Side chains at the interface of a minibinder and a bacterial ferritin-like protein

The surface this binder covers runs along the helices of a bacterial ferritin-like domain-containing protein and across an adjoining loop. It is largely polar, with acidic residues, glutamines and arginines interrupted by small hydrophobic patches. The starting design, an 88-residue minibinder, lays its second helix along it. Every structure and every statement about binding here comes from computation, with no experimental data behind it.

Target sequence: MPANSLNDLFRHGLGDIYDAEQQILAVLDQMETETADETIRNRVRKHRDETEQQIQNLERCFELLSAQAPRVQCAAIRGLRDEKRAFQQENPSEQALEVFNLDAANKTEHYEIASYRGLIDQARALGQDDIRRLLEQNLRQEEEMSRWIEEHQPQVLERMQGGTRPRR

Starting binder sequence: QSPAERLDRFFRRLRRILRKLLRRLLRALRKLRRALSSSSSSSSQTASKITDLIFDLYDAFREFRYDYLNVIVEEKKEEEEEDDDDDR

Folding the sequences together gives this model.
Amino acid sequence: MPANSLNDLFRHGLGDIYDAEQQILAVLDQMETETADETIRNRVRKHRDETEQQIQNLERCFELLSAQAPRVQCAAIRGLRDEKRAFQQENPSEQALEVFNLDAANKTEHYEIASYRGLIDQARALGQDDIRRLLEQNLRQEEEMSRWIEEHQPQVLERMQGGTRPRR
Amino acid sequence: QSPAERLDRFFRRLRRILRKLLRRLLRALRKLRRALSSSSSSSSQTASKITDLIFDLYDAFREFRYDYLNVIVEEKKEEEEEDDDDDR
């Protein structure tokens, strides 16, 4: 259904990110099982728990609106999920999978950051202060995860590059 | 409606969505069992089938979350309507 009011657009956007976070939760669980590096695995596990909290926050948003969550399917995250499933089926090396997963995770975080910022602006325009605060909690966690990924990407890339170099 | 009737309605709704969840979980497990019976024993193919199970389980729980949230919202709306009727 097309969204013809700001309230309708807002509910649709909440439904979109709600679906996205549930898909992301599954991707994080799968990433945890694939990650050999303990530091990365522990951060992924922490973010999985954060994502469950974010889902609860979004459910609280629908309760505050006294509205059912629309059954929106987030195509962007579905696409990233499909790409990850396809890549794993190519039997990548451990190092290649680490690089792929961390890069895909950061793409996912940037999608979520953009989505939450837009929803926060809409909540503000609608005077939905309690919902805005819940969305800001979610945004902060996504920003923290993105910063963490970007800080740790160089070491993952170095491992893959060093693993393929001839010894001197 | 009385507190007992509200509880009975909620319980019927909850039972219905729990049955849906169980069916989806059983479907996912049967799918995995069939996939493992037909695949080679390579660790890579097994990992891919476990990945499929993980996604199937989360899809089942995703549907349950929608159903449960809808039950909670509907119960809140019906309670508000019943209270308005009683005030008249």
């Amino acid at each position: 259904m097309p969204a013809n009011s700001l309230n309708d657009l807002f509910r649709h956007g909440l439904g979109d990110i709600y679906d996205a976070e549930q898909q992301i939760l599954a991707v994080l669980d799968q990433m945890e099982t694939e990650t050999a590096d303990e530091t990365i695995r522990n951060r992924v596990r922490k973010h999985r728990d954060e994502t469950e909290q974010q889902i609860q926050n979004l459910e609280r948003c629908f309760e505050l609106l006294s509205a059912q969550a629309p059954r929106v399917q987030c195509a962007a995250i579905r696409g990233l999920r499909d790409e990850k499933r396809a890549f794993q089926q190519e039997n990548p090396s451990e190092q290649a999978l680490e690089v792929f997963n961390l890069d895909a995770a950061n793409k996912t975080e940037h999608y979520e950051i953009a989505s939450y910022r837009g929803l926060i602006d809409q909540a503000r325009a609608l005077g939905q202060d309690d919902i805005r605060r819940l969305l800001e909690q979610n945004l902060r966690q996504e920003e923290e995860m993105s910063r963490w990924i970007e800080e740790h990407q160089p070491q993952v890339l170095e491992r893959m590059q060093g693993g393929t170099r001839p010894r001197r | 409606q009385s507190p007992a009737e509200r509880l009975d309605r909620f319980f019927r709704r909850l039972r219905r969505i729990l049955r849906k969840l169980l069916r989806r979980l059983l479907r996912a497990l049967r799918k995995l069992r069939r996939a493992l019976s037909s695949s080679s024993s390579s660790s890579s193919q097994t990992a891919s089938k476990i990945t499929d199970l993980i996604f199937d389980l989360y899809d089942a729980f995703r549907e349950f979350r929608y159903d449960y949230l809808n039950v909670i919202v509907e119960e809140k709306k019906e309670e508000e309507e019943e209270d308005d009727d009683d005030d008249r």

Trial 1. The substitution F55V shrinks a binder ring that rests against the target's A26, V27, R81 and R85. What it produces in the prediction is essentially unaltered binding, and the starting design stays. The valine makes no lasting contact with the target, so the phenylalanine apparently contributes less than its many neighbours would suggest.

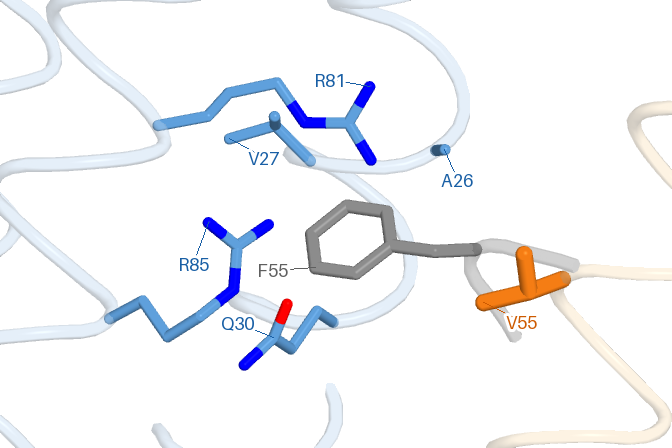
Binder substitution F55V near target A26, V27, Q30, R81 and R85, with the old side chain gray, the new one orange and target residues blue. In every panel, a dashed line is a polar contact in that particular model; the text counts only contacts that most of the models share.

Trial 2. S48K puts a long, positive side chain where the binder's serine just grazes target Q89. The computed call on binding is neutral, and the serine stays. The lysine also only grazes Q89, so the added reach and charge seem to find no partner.

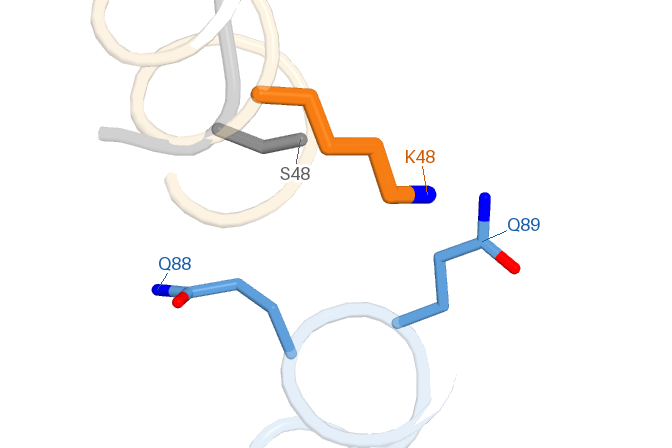
Binder substitution S48K near target Q88 and Q89.

Trial 3. Y66F removes the hydroxyl from a binder ring lying among target Y18, A69 and R71. Introducing it raises the predicted affinity, and this becomes the best design so far. The phenylalanine keeps those neighbours and adds target D19, while binder R62 gains packing against target D19 and Q23. I suspect the ring settles better without a hydroxyl, which is costly to take out of water unless it finds a good partner.

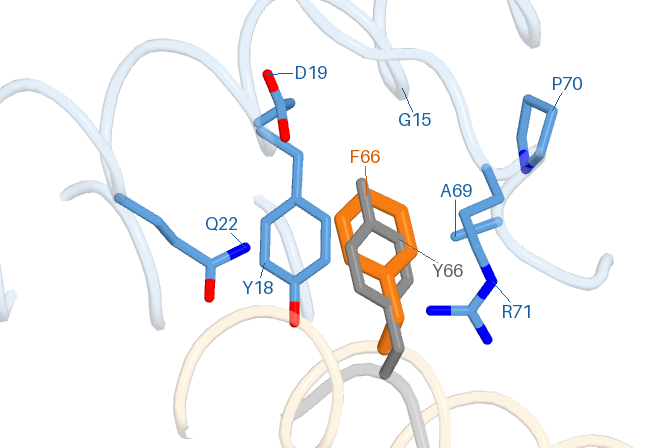
Binder substitution Y66F among target Y18, D19, A69 and R71.

Trial 4. D52I replaces the binder aspartate that forms a salt bridge with target R85, and F66Y restores the hydroxyl to the ring beside target Y18, D19, A69 and R71. The variant's predicted affinity decreases, and neither substitution is kept. The isoleucine finds no steady partner, the tyrosine loses D19, and the bridge from binder D59 to target R81 disappears. Trial 3 suggests the tyrosine could explain the decline by itself, so the cost of D52I is uncertain.

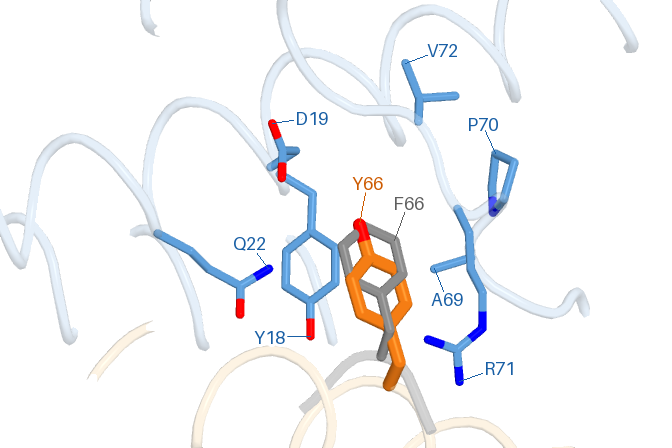
Binder substitution F66Y with target Y18, D19, A69 and R71.

Trial 5. F66Q exchanges that same ring, with its contacts to target Y18, D19, A69 and R71, for a flexible amide. On a quick pass through the prediction, it seems to hurt binding, so F66 stays. The glutamine hydrogen-bonds to the backbone of target A69 and P70 but loses D19, and binder R65 loses contact with target Y18 and Q22. The new hydrogen bonds probably cannot replace a broad nonpolar face.

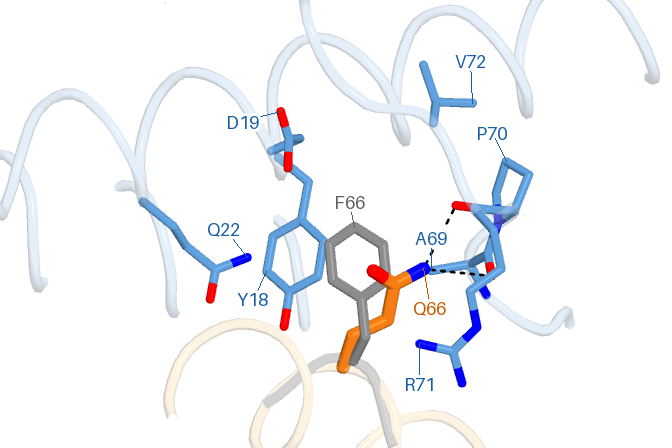
Binder substitution F66Q with target Y18, D19, A69, P70 and R71.

Trial 6. Y58F takes the hydroxyl off a binder ring lying against target L25, A26 and D29, while F66D puts a carboxylate in place of the ring beside target Y18, D19, A69 and R71. What the pair produces is much weaker predicted binding, and it is dropped. The variant cannot be placed on the target with confidence, so there are no new contacts to read. An acid in a nonpolar site next to target D19 is the natural suspect, though Y58F may share the blame.

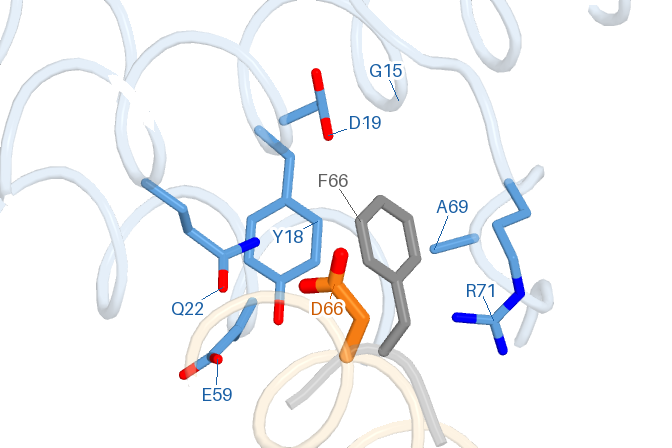
Binder substitution F66D, with the variant laid onto the earlier design's pose, near target Y18, D19, A69 and R71.

Trial 7. F55Y adds a hydroxyl to the binder ring that now touches target A26, V27 and R81. The computed call on binding is favorable, and the best design so far now carries Y55 and F66. The tyrosine keeps those contacts and both leans on and hydrogen-bonds to target Q30. Nearby, binder Y58 gains a hydrogen bond to target D29. Since valine did about as well as phenylalanine here, the benefit likely comes from reaching a polar partner.

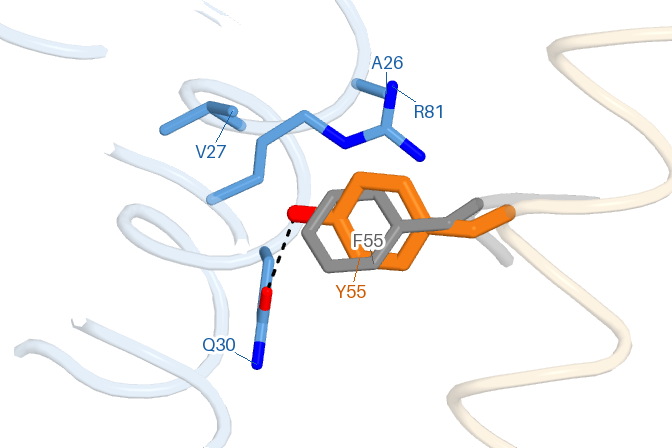
Binder substitution F55Y with target A26, V27, Q30 and R81.

Trial 8. Y55I substitutes a shorter, branched side chain for the binder tyrosine that spans target A26, V27, Q30 and R81. Introducing it lowers the predicted affinity, so Y55 stays. Like valine before it, isoleucine fails to engage the target, and the bridge from binder D59 to target R81 is lost too. Shortening probably matters more this time because there is a hydrogen bond to Q30 to give up.

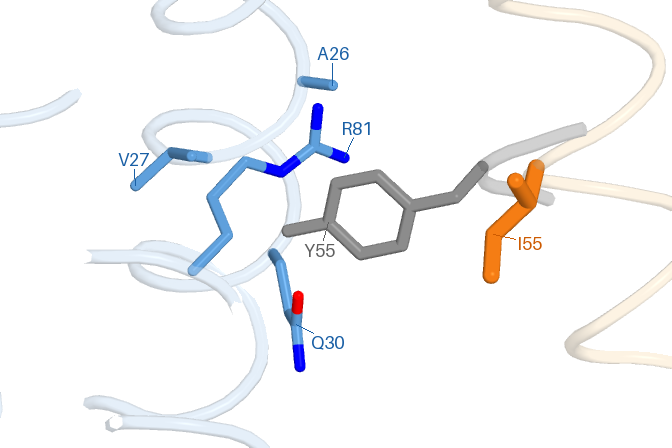
Binder substitution Y55I with target A26, V27, Q30 and R81.

Trial 9. F66Y is combined with L69F. The binder's F66 touches target Y18, D19, A69 and R71, and its L69 sits against target Y18, E59 and F62. The variant's predicted affinity decreases sharply, and both substitutions are discarded. The tyrosine hydrogen-bonds to the backbone of target V72 but again loses D19. Binder F69 gives up target Y18 and picks up target E63 and A69. Two enlarged neighbours may crowd each other, but the effect of L69F cannot be separated out.

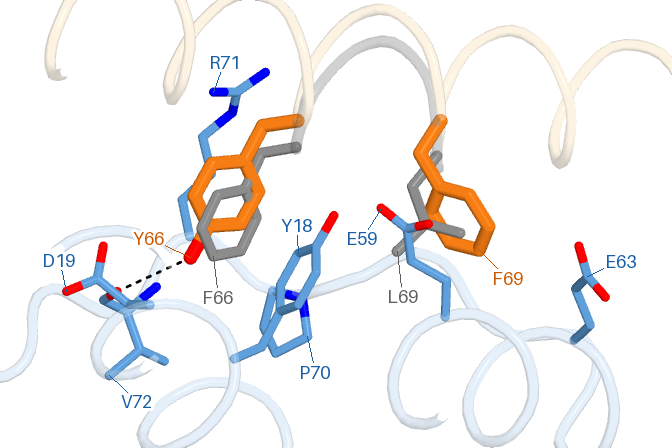
Binder substitutions F66Y and L69F with target Y18, D19, E59, E63, R71 and V72.

Trial 10. E63N neutralizes and shortens the binder glutamate that meets target R71 through a salt bridge and a backbone hydrogen bond. At first look, the prediction is that it hurts binding, and the glutamate is retained. Asparagine preserves the backbone bond but loses the bridge, which suggests that the charge pairing is worth having.

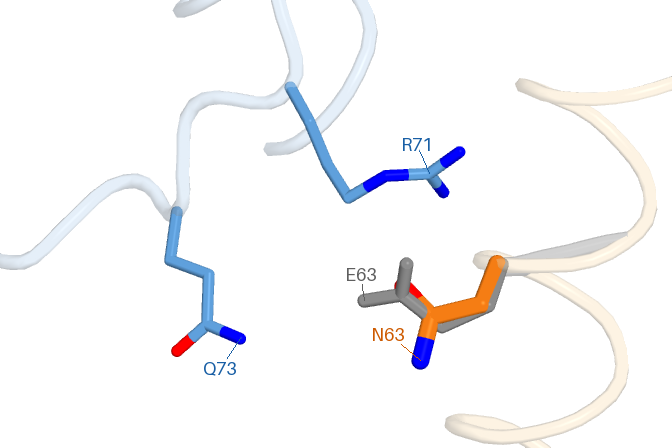
Binder substitution E63N near target R71 and Q73.

Trial 11. R62T and E74Q each remove a binder charge. R62 bridges to target D19 and touches target Q22 and Q23, but also lies near the positive target R78 and R81. Binder E74 only brushes target Q68. What the two produce is tighter predicted binding, and both join the best design so far. The threonine keeps just Q22, the glutamine still brushes Q68, and binder R65 and N70 add contacts to target E59 and Q68, respectively. Relief from repulsion among arginines plausibly outweighs the lost bridge, although neither substitution is tested alone.

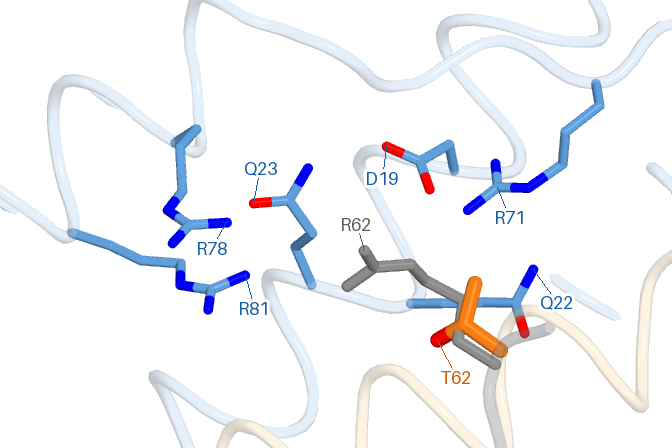
Binder substitution R62T with target D19, Q22, Q23, R78 and R81.

Trial 12. F66Y now comes by itself, at the binder ring that still contacts target Y18, D19, A69 and R71. The computed call on binding is strongly unfavorable, and F66 remains. Once more the tyrosine loses D19. Binder D59 also loses its bridge to target R81, and binder R65 its backbone hydrogen bond to target Y18. A single hydroxyl appears enough to disturb how the helix sits, well beyond the substituted position.

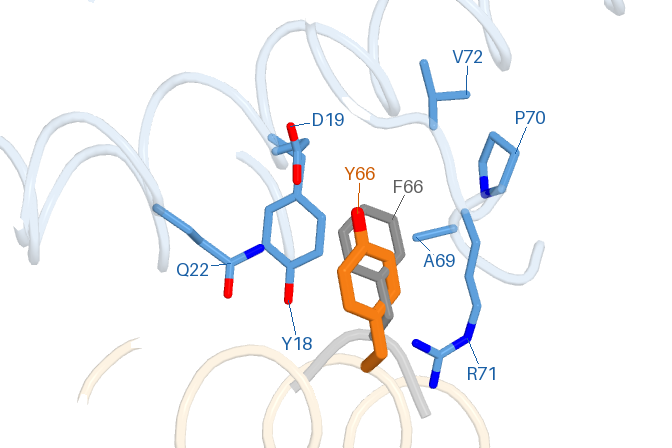
Binder substitution F66Y with target Y18, D19, A69, R71 and V72.

Trial 13. E75N alters a binder glutamate that has no regular contact with the target. Introducing it keeps the predicted affinity about where it was, and it is not adopted. The asparagine stays clear of the target as well, as one would expect of a position outside the interface.

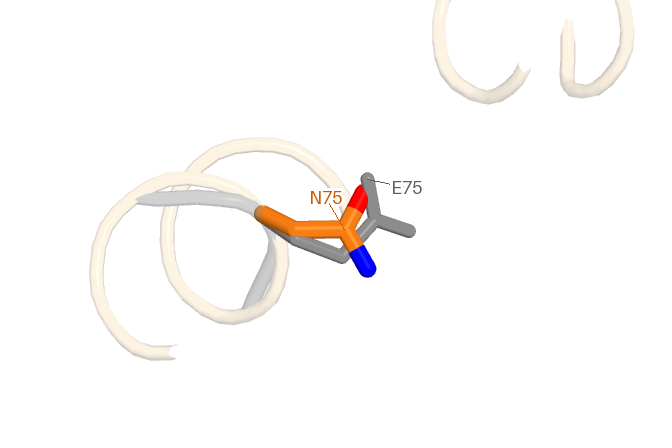
Binder substitution E75N, with no target residue close enough to be drawn.

Trial 14. I72R places a long, positive side chain where the binder's isoleucine holds no persistent target contact. The variant's predicted affinity is maintained, and I72 stays. The arginine does form a salt bridge with target E63. An exposed ion pair may simply gain little more than it costs in lost hydration and flexibility.

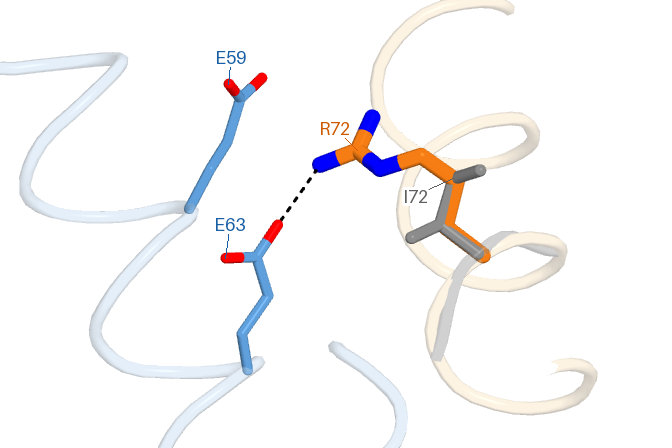
Binder substitution I72R near target E59 and E63.

Trial 15. V73A trims a binder valine nestled against target E63, S66 and A67, where a helix runs into the loop. The quick reading of the prediction is that it hurts binding badly, so the valine stays. The alanine loses those neighbours and touches target Q68 instead. Farther along the helix, binder R65 loses contacts with target Y18 and E59, and binder Y55 its packing against target Q30. The valine probably fills a small hollow that helps hold the whole helix in position.

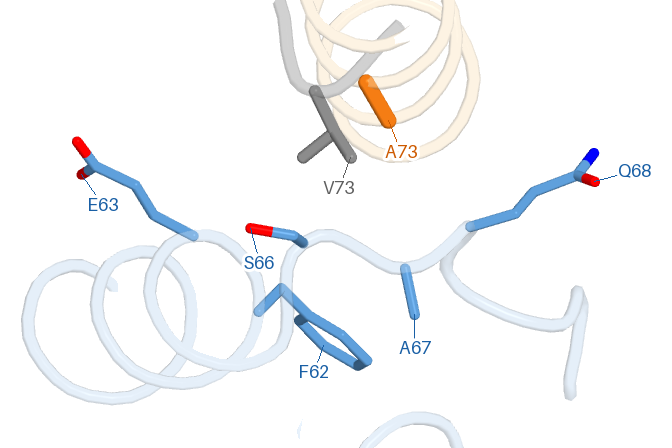
Binder substitution V73A with target E63, S66, A67 and Q68.

Trial 16. T51I and I54Y enlarge two binder residues, a threonine that skims target Q30 and an isoleucine with no consistent target contact. What they produce is practically unaltered predicted binding, and neither is carried forward. Binder I51 reaches target R85, and binder Y54 lies against target A26 and Q30 and hydrogen-bonds to their backbone. Binder S48 gains hydrogen bonds to target R85, while binder S44 loses its bond to target N91. The contacts do not explain why so much new interaction yields no gain.

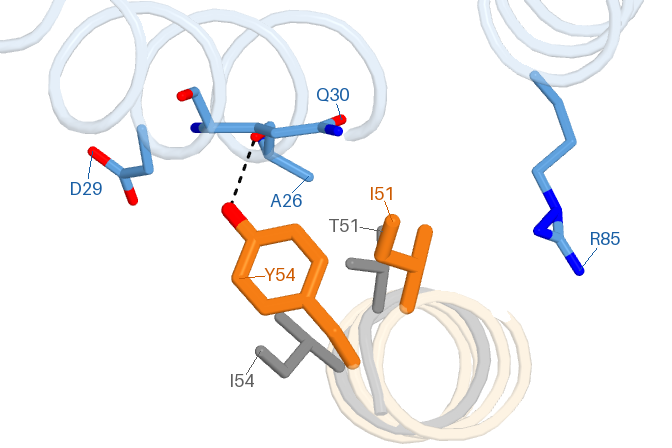
Binder substitutions I54Y and T51I with target A26, D29, Q30 and R85.

Trial 17. S48N changes the binder serine that now lightly touches target R85 and Q89. The computed call on binding is neutral, leaving the best design so far unchanged. The asparagine makes only glancing contact with Q89. As with lysine, the position seems too peripheral for the side chain to matter much.

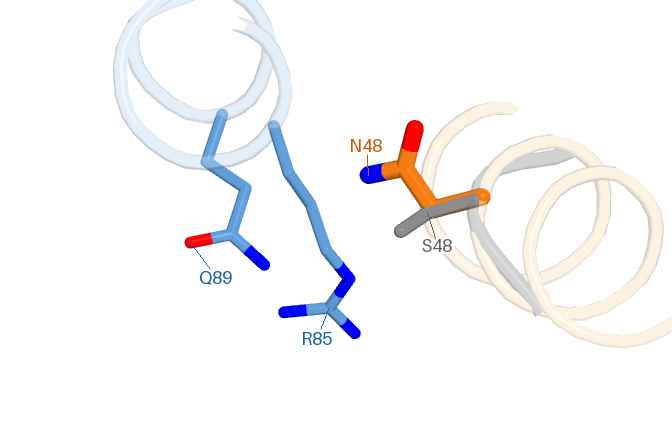
Binder substitution S48N near target R85 and Q89.

Trial 18. K77I replaces a binder lysine in marginal contact with target S66, and D86A replaces a binder aspartate that does not engage the target. Introducing them keeps the predicted affinity roughly level, and they are not retained. The isoleucine settles against target S66 and binder V73 adds target Q68, while the alanine remains out of contact. This extra packing at the rim is presumably too modest to count.

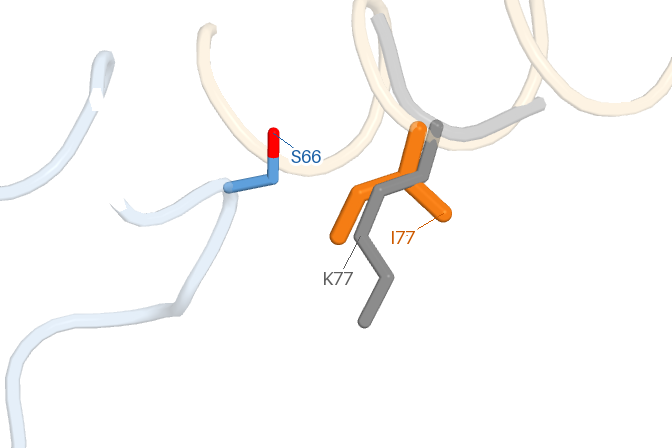
Binder substitution K77I beside target S66.

The best design overall is the one from trial 11, carrying F55Y, R62T, Y66F and E74Q. It is predicted to bind far better than the starting design, and its modelled interface is a confident one.

Final binder sequence: QSPAERLDRFFRRLRRILRKLLRRLLRALRKLRRALSSSSSSSSQTASKITDLIYDLYDAFTEFRFDYLNVIVQEKKEEEEEDDDDDR

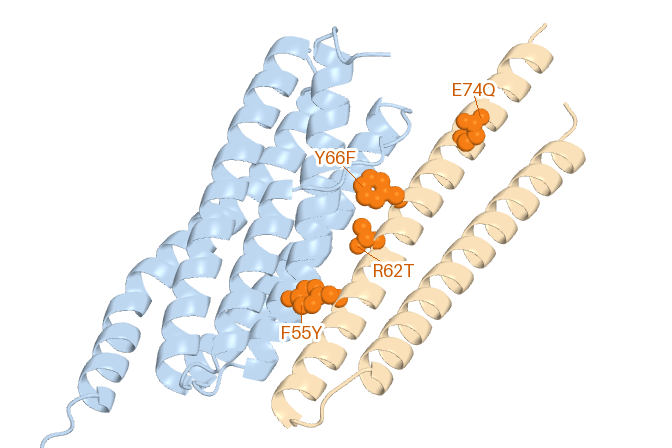
The whole final complex, with the target pale blue, the binder pale orange and the side chains that differ from the start as orange spheres.

For this target, the predictions favor a helix with snug nonpolar side chains on the patch beside the loop. Binder position 66 does best as phenylalanine, against target Y18, D19, A69 and R71, and position 73 needs the bulk of valine against target E63, S66 and A67. Between them, binder L69 covers target Y18, E59 and F62, though its own contribution is not isolated. Position 55 favors tyrosine, which lies over target A26 and V27 and hydrogen-bonds to target Q30.

Around these, the predictions favor charges that complement the target's. An acid at binder position 63 pairs with target R71. Binder D52 and D59 bridge to target R85 and R81, and binder R65 to target E52 and E59, but none of these is substituted alone. A small neutral residue at binder position 62, near the target's arginines, is favored in combination with glutamine at 74.

The substitutions to avoid, on these predictions, are polar groups at binder position 66, even a tyrosine hydroxyl, along with alanine at 73, short aliphatic replacements for Y55 and loss of the charge at 63. Those tried at binder positions 48, 51, 54, 72, 75, 77 and 86 make little computed difference, even when they add contacts.